Designing a minibinder against a bacterial FeoA-like protein

A glutamate stands out from one strand of our target, and the starting binder meets it with arginines, a serine and an isoleucine. The target is a bacterial ferrous iron transporter FeoA-like domain-containing protein, and the binder is a helical minibinder of 81 residues. Every structure and outcome here comes from computer prediction rather than laboratory measurement.

Target sequence: MKTLRDAKVGDTVTVVKLHGEGAVKRRIMDMGITKGVALHVRKVAPLGDPMELNVRGYELSVRKADAEMIEIA

Starting binder: SALAARAAEEEFRLNMEYLRLVKDFHEGKKPAREVKRRLRRIIRALRRLGRLVPDNPDLSGFAASLARIARRAIRKIEAAQ

The two are predicted to dock like this:
């Protein structure tokens, strides 16, 4: 399973499925990350910092733990 | 811990407010001055939160990242004025 955590700076990926428990899944959906949405990866921190994305033209920060729950293609 | 849980909840709330503000600005629902003022308030709150959790890099890193994003939004708004 490939997740957003596996994506690299410069990648544009598409959300295939959201995993995780209901509260985690709802949090991710509230950020506008749902099935079929394109995510452009602007910054990936190996330690400490989250991932920074562009989603539908706006910038967004996603924690690495949440990125692991976002299956991509 | 209770402190970490509270910080995470507040960071999520500030993230949602940031998203609402940038959306409202782009849709013409809020003037630039108000959006910038509230984004600056979010940045100050994130700076405070980062100081409360210096040994939790997921939380302090998120606070720093969202603050950078909010500052960039302010610069974009100023460039459009």
């Amino acid at each position: 399973m490939k997740t957003l955590r596996d994506a690299k700076v410069g990648d544009t990926v598409t959300v295939v499925k959201l995993h995780g428990e209901g509260a985690v899944k709802r949090r991710i959906m509230d950020m506008g990350i749902t099935k079929g949405v394109a995510l452009h990866v602007r910054k990936v921190a190996p330690l400490g910092d989250p991932m920074e994305l562009n989603v539908r033209g706006y910038e967004l920060s996603v924690r690495k733990a949440d990125a692991e729950m976002i299956e991509i293609a | 811990s209770a402190l970490a849980a509270r910080a995470a909840e507040e960071e999520f709330r500030l993230n949602m407010e940031y998203l609402r503000l940038v959306k409202d600005f782009h849709e013409g629902k809020k003037p630039a001055r108000e959006v910038k003022r509230r984004l600056r308030r979010i940045i100050r709150a994130l700076r405070r939160l980062g100081r409360l959790v210096p040994d939790n890099p997921d939380l302090s890193g998120f606070a720093a990242s969202l603050a950078r994003i909010a500052r960039r939004a302010i610069r974009k708004i100023e460039a459009a004025q």

That glutamate is Glu52. The binder's third helix lies across it and the target strand carrying Glu59, Leu60 and Ser61. The first helix meets this strand too, along with the target's helical Arg27, Asp30 and Met31 and its loop residue Arg63. Each mutant is made from, and compared with, the best design so far, called the parent.

1. In the binder's third helix, Gly61 just grazes the target's Asp49 and Pro50. What does a large ring do here, in G61Y? Predicted binding is weaker, and the glycine stays. The tyrosine rests on target Leu47, and binder Asn15 gains a hydrogen bond to the backbone of target Ser61. These added contacts do not explain the loss.

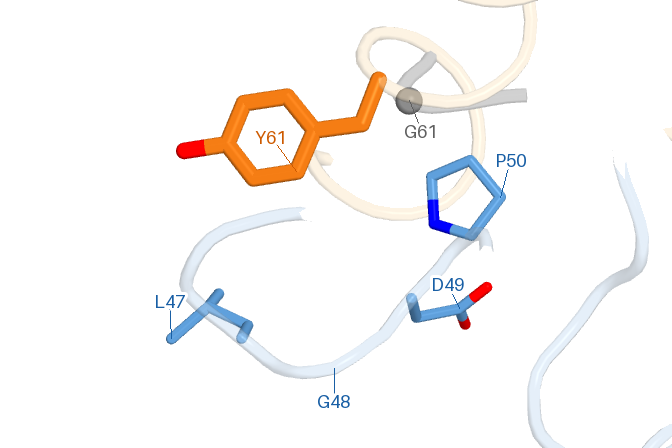
G61Y beside target Leu47, Asp49 and Pro50, with the old side chain gray, the new one orange and target residues blue. The close-ups each come from a single predicted structure, whose polar contacts are dashed; the text follows the consensus of the predictions, so the two can differ.

2. In the first helix, Asn15 brushes the target's Met31 and Ser61, while Leu19 leans on its Leu60. What follows from N15Q with L19V? A large predicted gain makes this mutant the parent. Gln15 lies against target Leu60 and hydrogen bonds to the Ser61 backbone, and Val19 meets target Tyr58. Glutamine's extra carbon plausibly brings its amide within reach of the strand, although this pair alone cannot assign the credit.

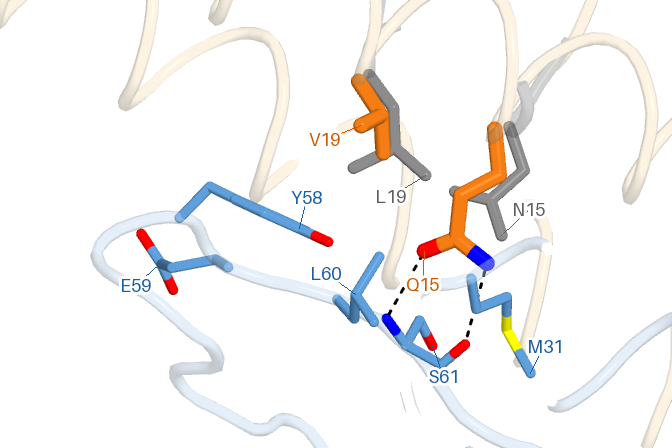
N15Q and L19V with target Met31, Tyr58, Leu60 and Ser61.

3. Binder Met16 sits against the target's Asp30 and Met31, and Pro57, early in the third helix, skims its Gly48 and Asp49. How does M16L with P57D fare? Computed binding goes up, and both replacements are kept. Leu16 still touches target Asp30, while Asp57 finds no lasting partner. Binder Gln15 and Tyr18 settle against target Met31 and Glu59, respectively. Leucine may seat the first helix better, or losing proline may relax the third.

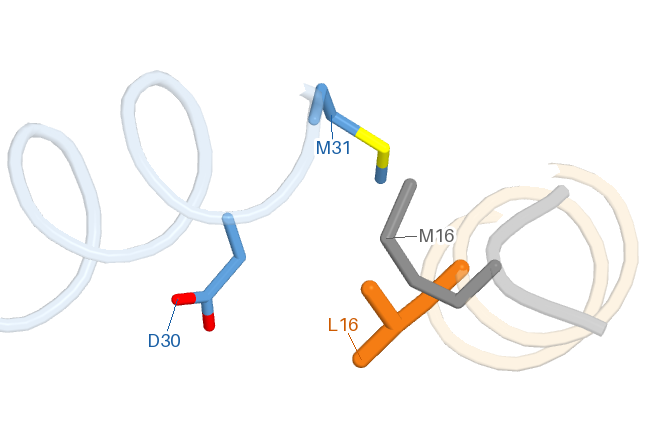
M16L next to target Asp30 and Met31.

4. The third helix's Arg68 forms a salt bridge with target Glu52, and its Arg72 with both Glu52 and Glu59, though the target's positive Lys43 and Arg42 lie close. What happens with R68K and R72E? The pair is predicted to destabilize the complex severely, so the arginines remain. Lys68 keeps its bridge, but Glu72 has none and faces the like charge of target Glu59. Charge reversal is the likelier cause, though it is not tested alone.

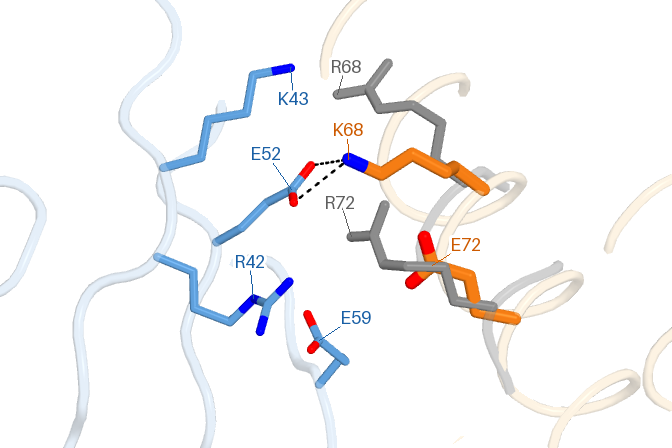
R68K and R72E among target Arg42, Lys43, Glu52 and Glu59.

5. Ala8, in the first helix, hardly reaches the target's Arg63. Does A8E make a difference? The replacement is predicted to be advantageous and joins the parent. Glu8 lies along that arginine and forms a salt bridge with it. In this parent, a longer, negative side chain probably helps secure a positive group that alanine leaves available.

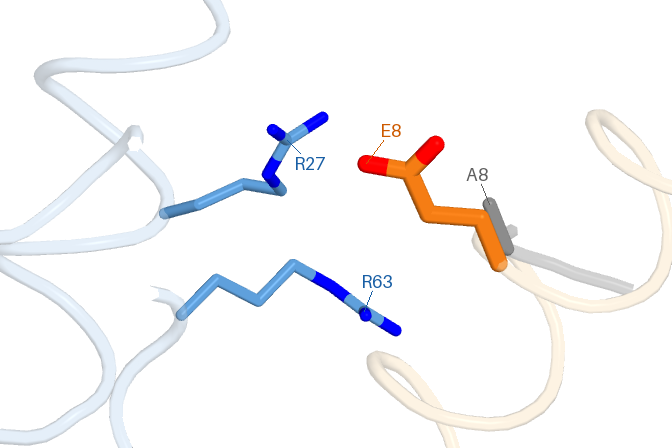
A8E with target Arg27 and Arg63.

6. Binder Gln15 now touches the target's Met31, Leu60 and Ser61, and Val19 its Tyr58. What should we expect of Q15E with V19F? Computed binding goes down sharply, and neither is kept. Glu15 preserves the hydrogen bond to the target backbone but leaves Leu60. Phe19 spreads over target Met31, Tyr58 and Leu60, while binder Val22, Lys23 and His26 also meet Tyr58. The bulky ring may shift the helix into a poorer position despite the extra contact.

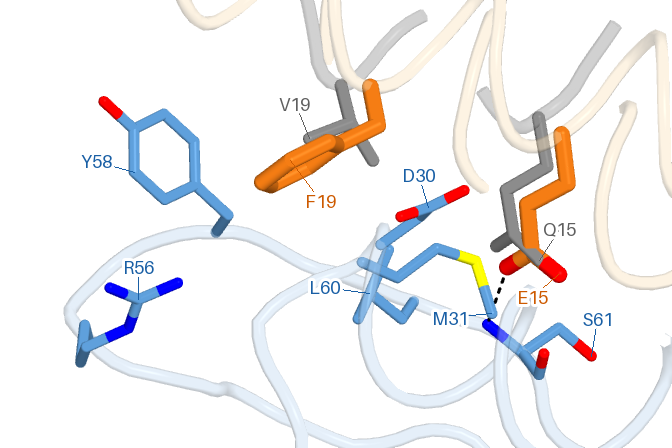
Q15E and V19F near target Met31, Tyr58, Leu60 and Ser61.

7. From the third helix, Ile69 nestles among target Glu52, Glu59, Leu60 and Ser61. What comes of I69P? The predicted loss is large, and isoleucine stays. Pro69 touches only Glu59, and binder Ser65 loses its hydrogen bond to target Glu52 while gaining a backbone one to Ser61. Proline covers less surface and lacks the amide hydrogen a helix needs, so both packing and helix shape probably suffer.

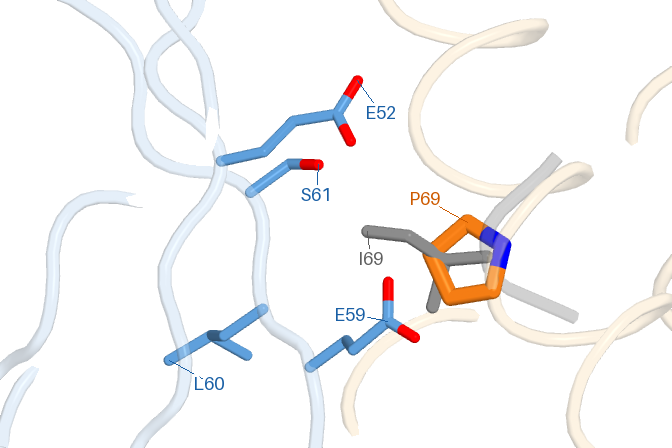
I69P opposite target Glu52, Glu59, Leu60 and Ser61.

8. Binder Leu16 rests on the target's Asp30 and Met31, and Lys76 now only grazes its Glu59. Where do L16M and K76R take us? Predicted binding is weaker, leaving the parent unchanged. Met16 keeps the same partners, but binder Phe12 and Gln15 lose touch with Met31. Arg76 bridges to target Glu59 while approaching the positive Arg42. Either looser packing or that repulsion could be responsible.

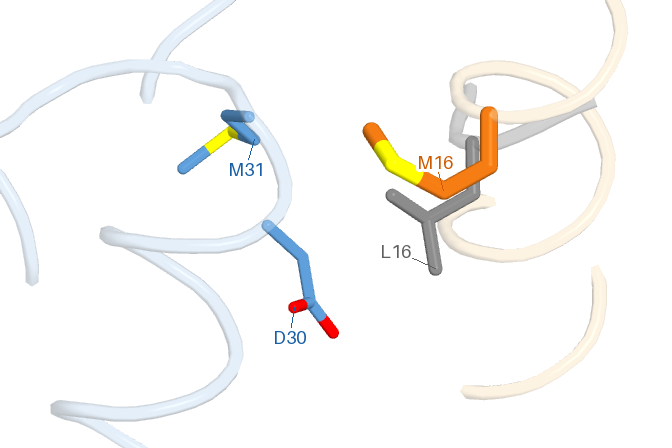
L16M against target Asp30 and Met31.

9. Lys23, farther along the first helix, has no consistent contact with the target. What does K23R bring? Computed binding is about the same, and the lysine is retained. Arg23 does hydrogen bond to target Tyr58, but at the rim of an interface such a bond may be worth little more than the bonds to water it displaces.

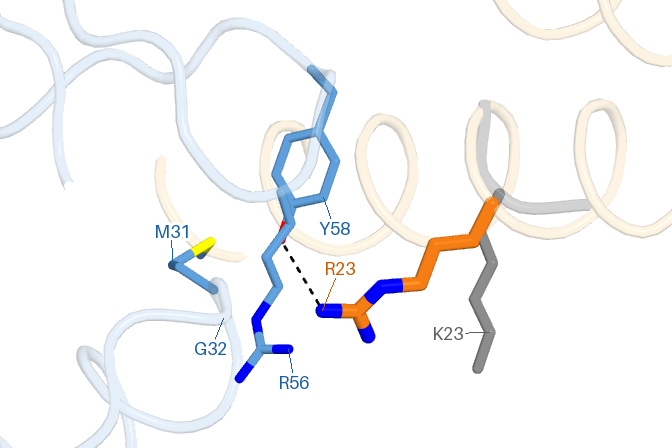
K23R with target Met31, Arg56 and Tyr58.

10. Return to binder Gln15, on the target's Met31, Leu60 and Ser61, and Val19, on its Tyr58. How about Q15E with V19L? The pair is predicted to be tolerated, with no gain to carry forward. Glu15 holds on to target Ser61 and its backbone, Leu19 takes up Leu60, and binder Val22 covers Tyr58. This mutant differs from the sixth only at position 19, which points to phenylalanine as the trouble there.

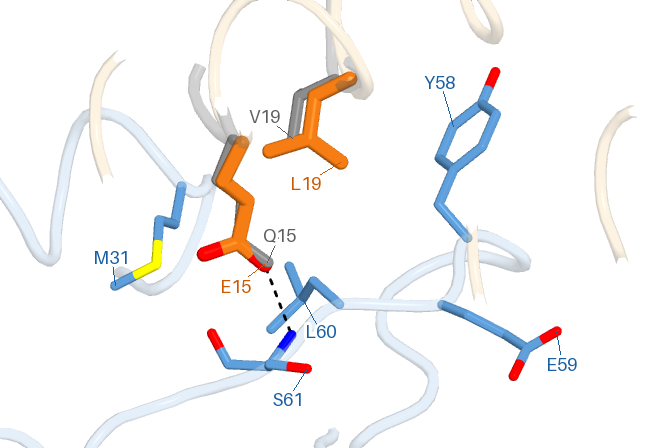
Q15E and V19L alongside target Met31, Tyr58, Leu60 and Ser61.

11. And V19L alone, replacing the valine that lies on target Tyr58? Predicted binding hardly moves, so valine stays. Leu19 again meets target Leu60 and binder Val22 meets Tyr58, while binder Gln15 slips off target Met31. Since either aliphatic residue serves, the large predicted gain of the second mutant probably owes most to N15Q.

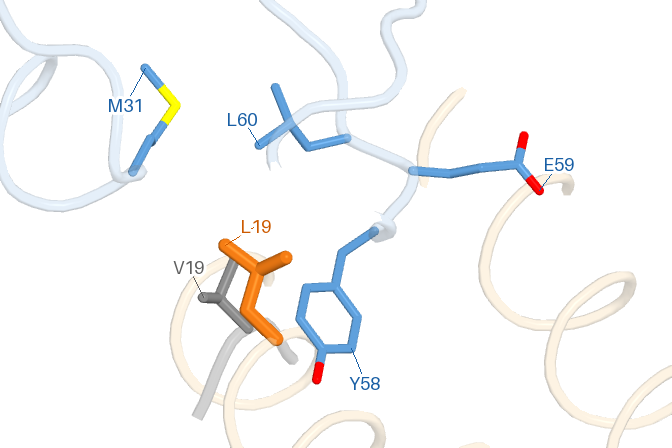
V19L beside target Met31, Tyr58 and Leu60.

12. In the first helix, Phe12 presses on target Arg27 and Met31, whereas Pro54, in a binder loop, has no regular partner. What is the effect of F12N with P54K? Together they are predicted to stabilize the complex, and the mutant becomes the parent. Asn12 stays against target Arg27 and adds a hydrogen bond to Arg63. Lys54 makes no lasting contact, and binder Phe62 leaves target Pro50. A small polar residue may suit the space between these arginines, though an indirect effect of the loop remains possible.

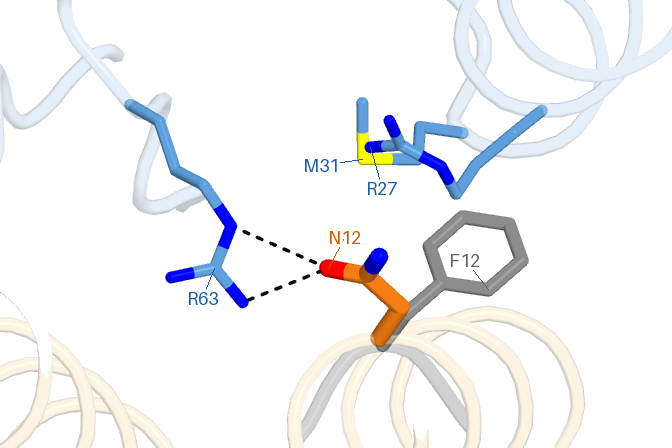
F12N among target Arg27, Met31 and Arg63.

13. In the third helix, Asp57 now touches the target's Leu47, and Phe62 covers its Ser61 and Arg63. What do D57L and F62D do? They are predicted to be severely damaging and are dropped. The mutant cannot be placed reliably on the target, so its contacts are unknown. One reasonable guess is that aspartate leaves the ring's space unfilled and puts a charge where water is scarce.

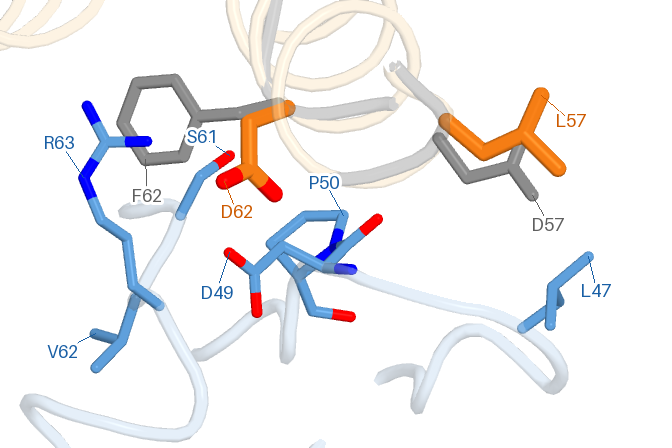
F62D and D57L, superimposed on the parent's pose, with target Leu47, Asp49, Ser61 and Arg63.

14. Take the same binder residues, Asp57 on target Leu47 and Phe62 on target Ser61 and Arg63. What if the replacements are D57M and F62Y? Computed binding holds level, and the parent stands. Met57 still touches Leu47, while Tyr62 lies over the target's Ser61, Val62 and Arg63 and hydrogen bonds to the Ser61 backbone. A hydrophobic residue thus seems acceptable at 57, casting suspicion on F62D in the previous mutant.

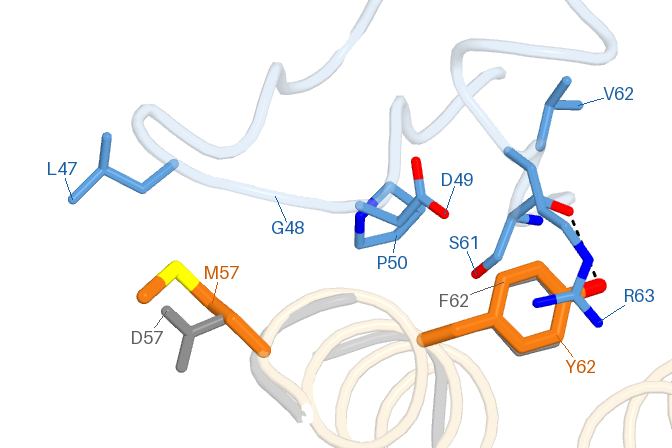
F62Y and D57M with target Leu47, Ser61, Val62 and Arg63.

15. Binder Tyr18 hydrogen bonds to the backbone of the target's Glu59, and Phe62 rests on its Ser61 and Arg63. How does Y18T with F62W turn out? The result is a predicted loss, and both are discarded. Thr18 falls short of the target. Trp62 adds contact with target Pro50 and a hydrogen bond to the Ser61 backbone, but binder Glu8, Glu11 and Asn12 each lose a polar link to Arg63. The missing tyrosine, crowding by tryptophan, or both may be to blame.

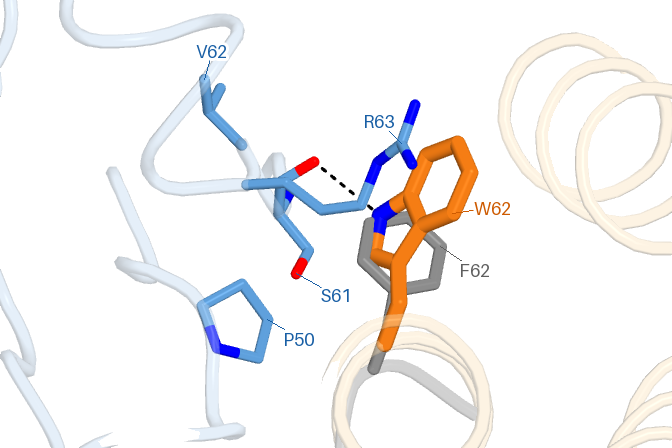
F62W over target Pro50, Ser61, Val62 and Arg63.

16. What of F62Y by itself, adding only a hydroxyl to the ring on target Ser61 and Arg63? Predicted binding is essentially unchanged, and phenylalanine remains. Tyr62 again reaches target Val62 and bonds to the Ser61 backbone. The shared ring seems to do the useful work, with the hydroxyl perhaps just repaying the cost of leaving water.

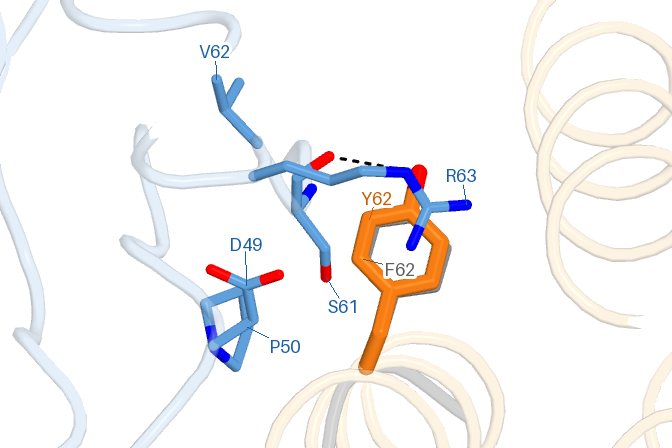
F62Y near target Ser61, Val62 and Arg63.

17. Binder Gln15 lies on target Met31 and Leu60 and bonds to the Ser61 backbone. How does the complex respond to Q15K? Computed binding goes down, so glutamine is kept. Lys15 makes the same contacts, although binder Leu16 loses target Met31. The contacts explain little, but a positive charge may be unwelcome on a face that also carries the target's Arg27 and Arg63.

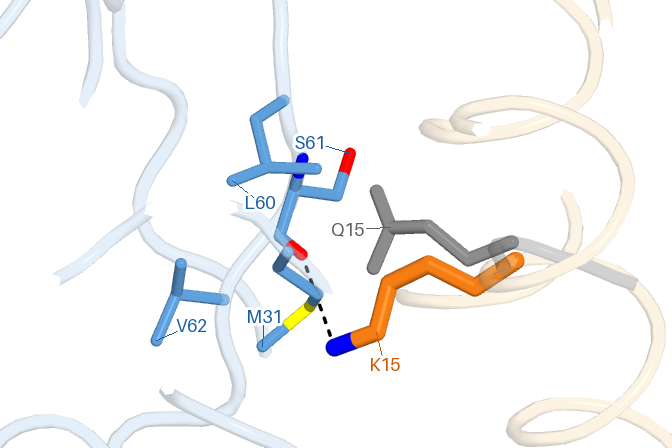
Q15K beside target Met31, Leu60 and Ser61.

18. Binder Asn12 sits between the target's Arg27 and Arg63, and Ile69 lies on its Glu52, Glu59, Leu60 and Ser61. What results from N12D with I69K? Predicted binding is far weaker, and the parent is retained. Asp12 forms salt bridges with both arginines. Lys69 hydrogen bonds to target Ser61, but loses Glu52 and bridges to neither glutamate. Burying an unpaired charge at 69 is the likelier fault, though the replacements are not separated.

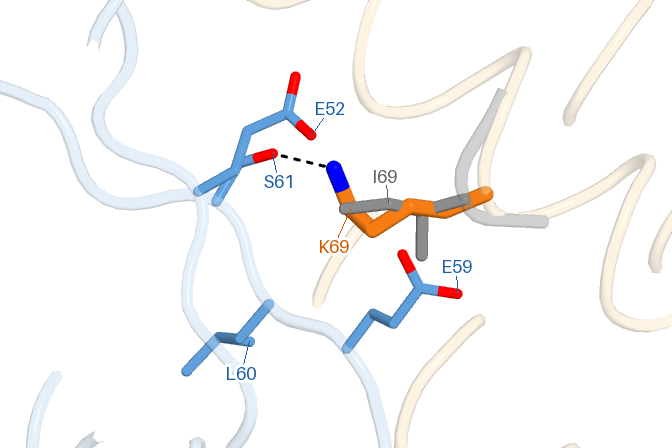
I69K facing target Glu52, Glu59, Leu60 and Ser61.

19. Binder Glu8 holds target Arg63 through packing, a salt bridge and a backbone hydrogen bond, while Asp57 touches target Leu47. What do E8A and D57E change? They are predicted to be tolerated, without benefit, and are not adopted. Ala8 keeps only the backbone bond, and Glu57 stays on Leu47. Perhaps the bridge matters less now that binder Asn12 also engages Arg63, or perhaps Glu57 offsets its loss.

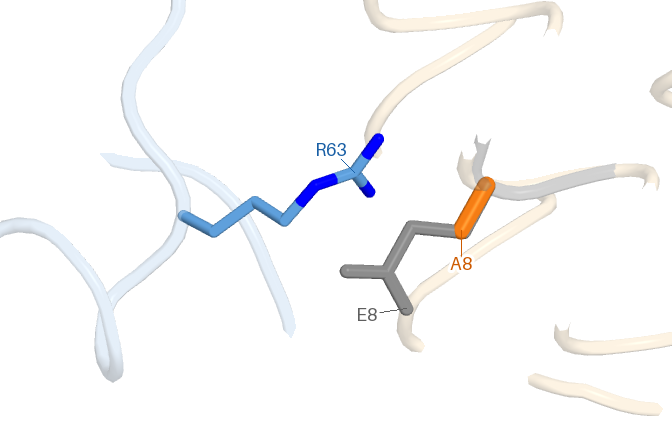
E8A next to target Arg63.

The best design is therefore the twelfth mutant, carrying A8E, F12N, N15Q, M16L, L19V, P54K and P57D. Its modelled interface is confident, and its predicted binding is far stronger than that of the starting design.

Final binder: SALAARAEEEENRLQLEYVRLVKDFHEGKKPAREVKRRLRRIIRALRRLGRLVKDNDDLSGFAASLARIARRAIRKIEAAQ

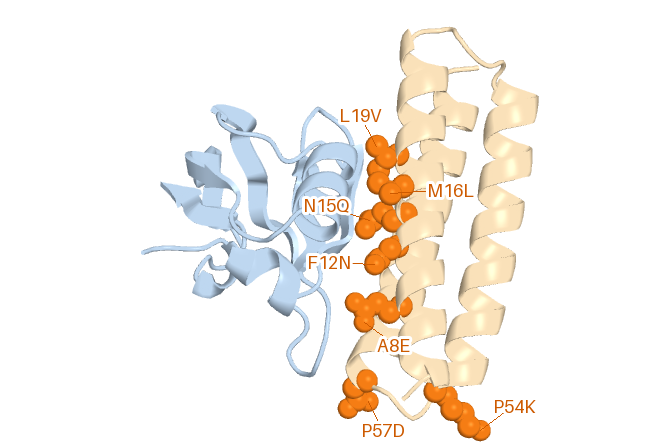
The whole final complex, with the target pale blue, the binder pale orange and side chains that differ from the start as orange spheres.

What, then, does this target want? Along its strands, the predictions favor a binder with glutamine at 15 and tyrosine at 18, reaching the backbone of target Ser61 and Glu59. They favor isoleucine at 69 for packing, surrounded by the binder's Ser65, Arg68 and Arg72, which engage target Glu52 and Glu59. Binder position 62 suits phenylalanine or tyrosine, and 19 suits valine or leucine. Near the target's Arg27 and Arg63, the preferred binder residues are acidic or polar, as in Glu8, Glu11 and Asn12, although Glu8 may be dispensable. Binder Leu16 covers target Asp30 and Met31.

The predictions argue against tyrosine at binder position 61, lysine at 15, proline at 69 and, at least beside Glu15, phenylalanine at 19. With less certainty, because each comes paired with another replacement, they disfavor glutamate at 72, lysine at 69, threonine at 18, and aspartate or tryptophan at 62. Added contacts alone are a poor guide to predicted binding, which favors side chains whose size and charge match their surroundings.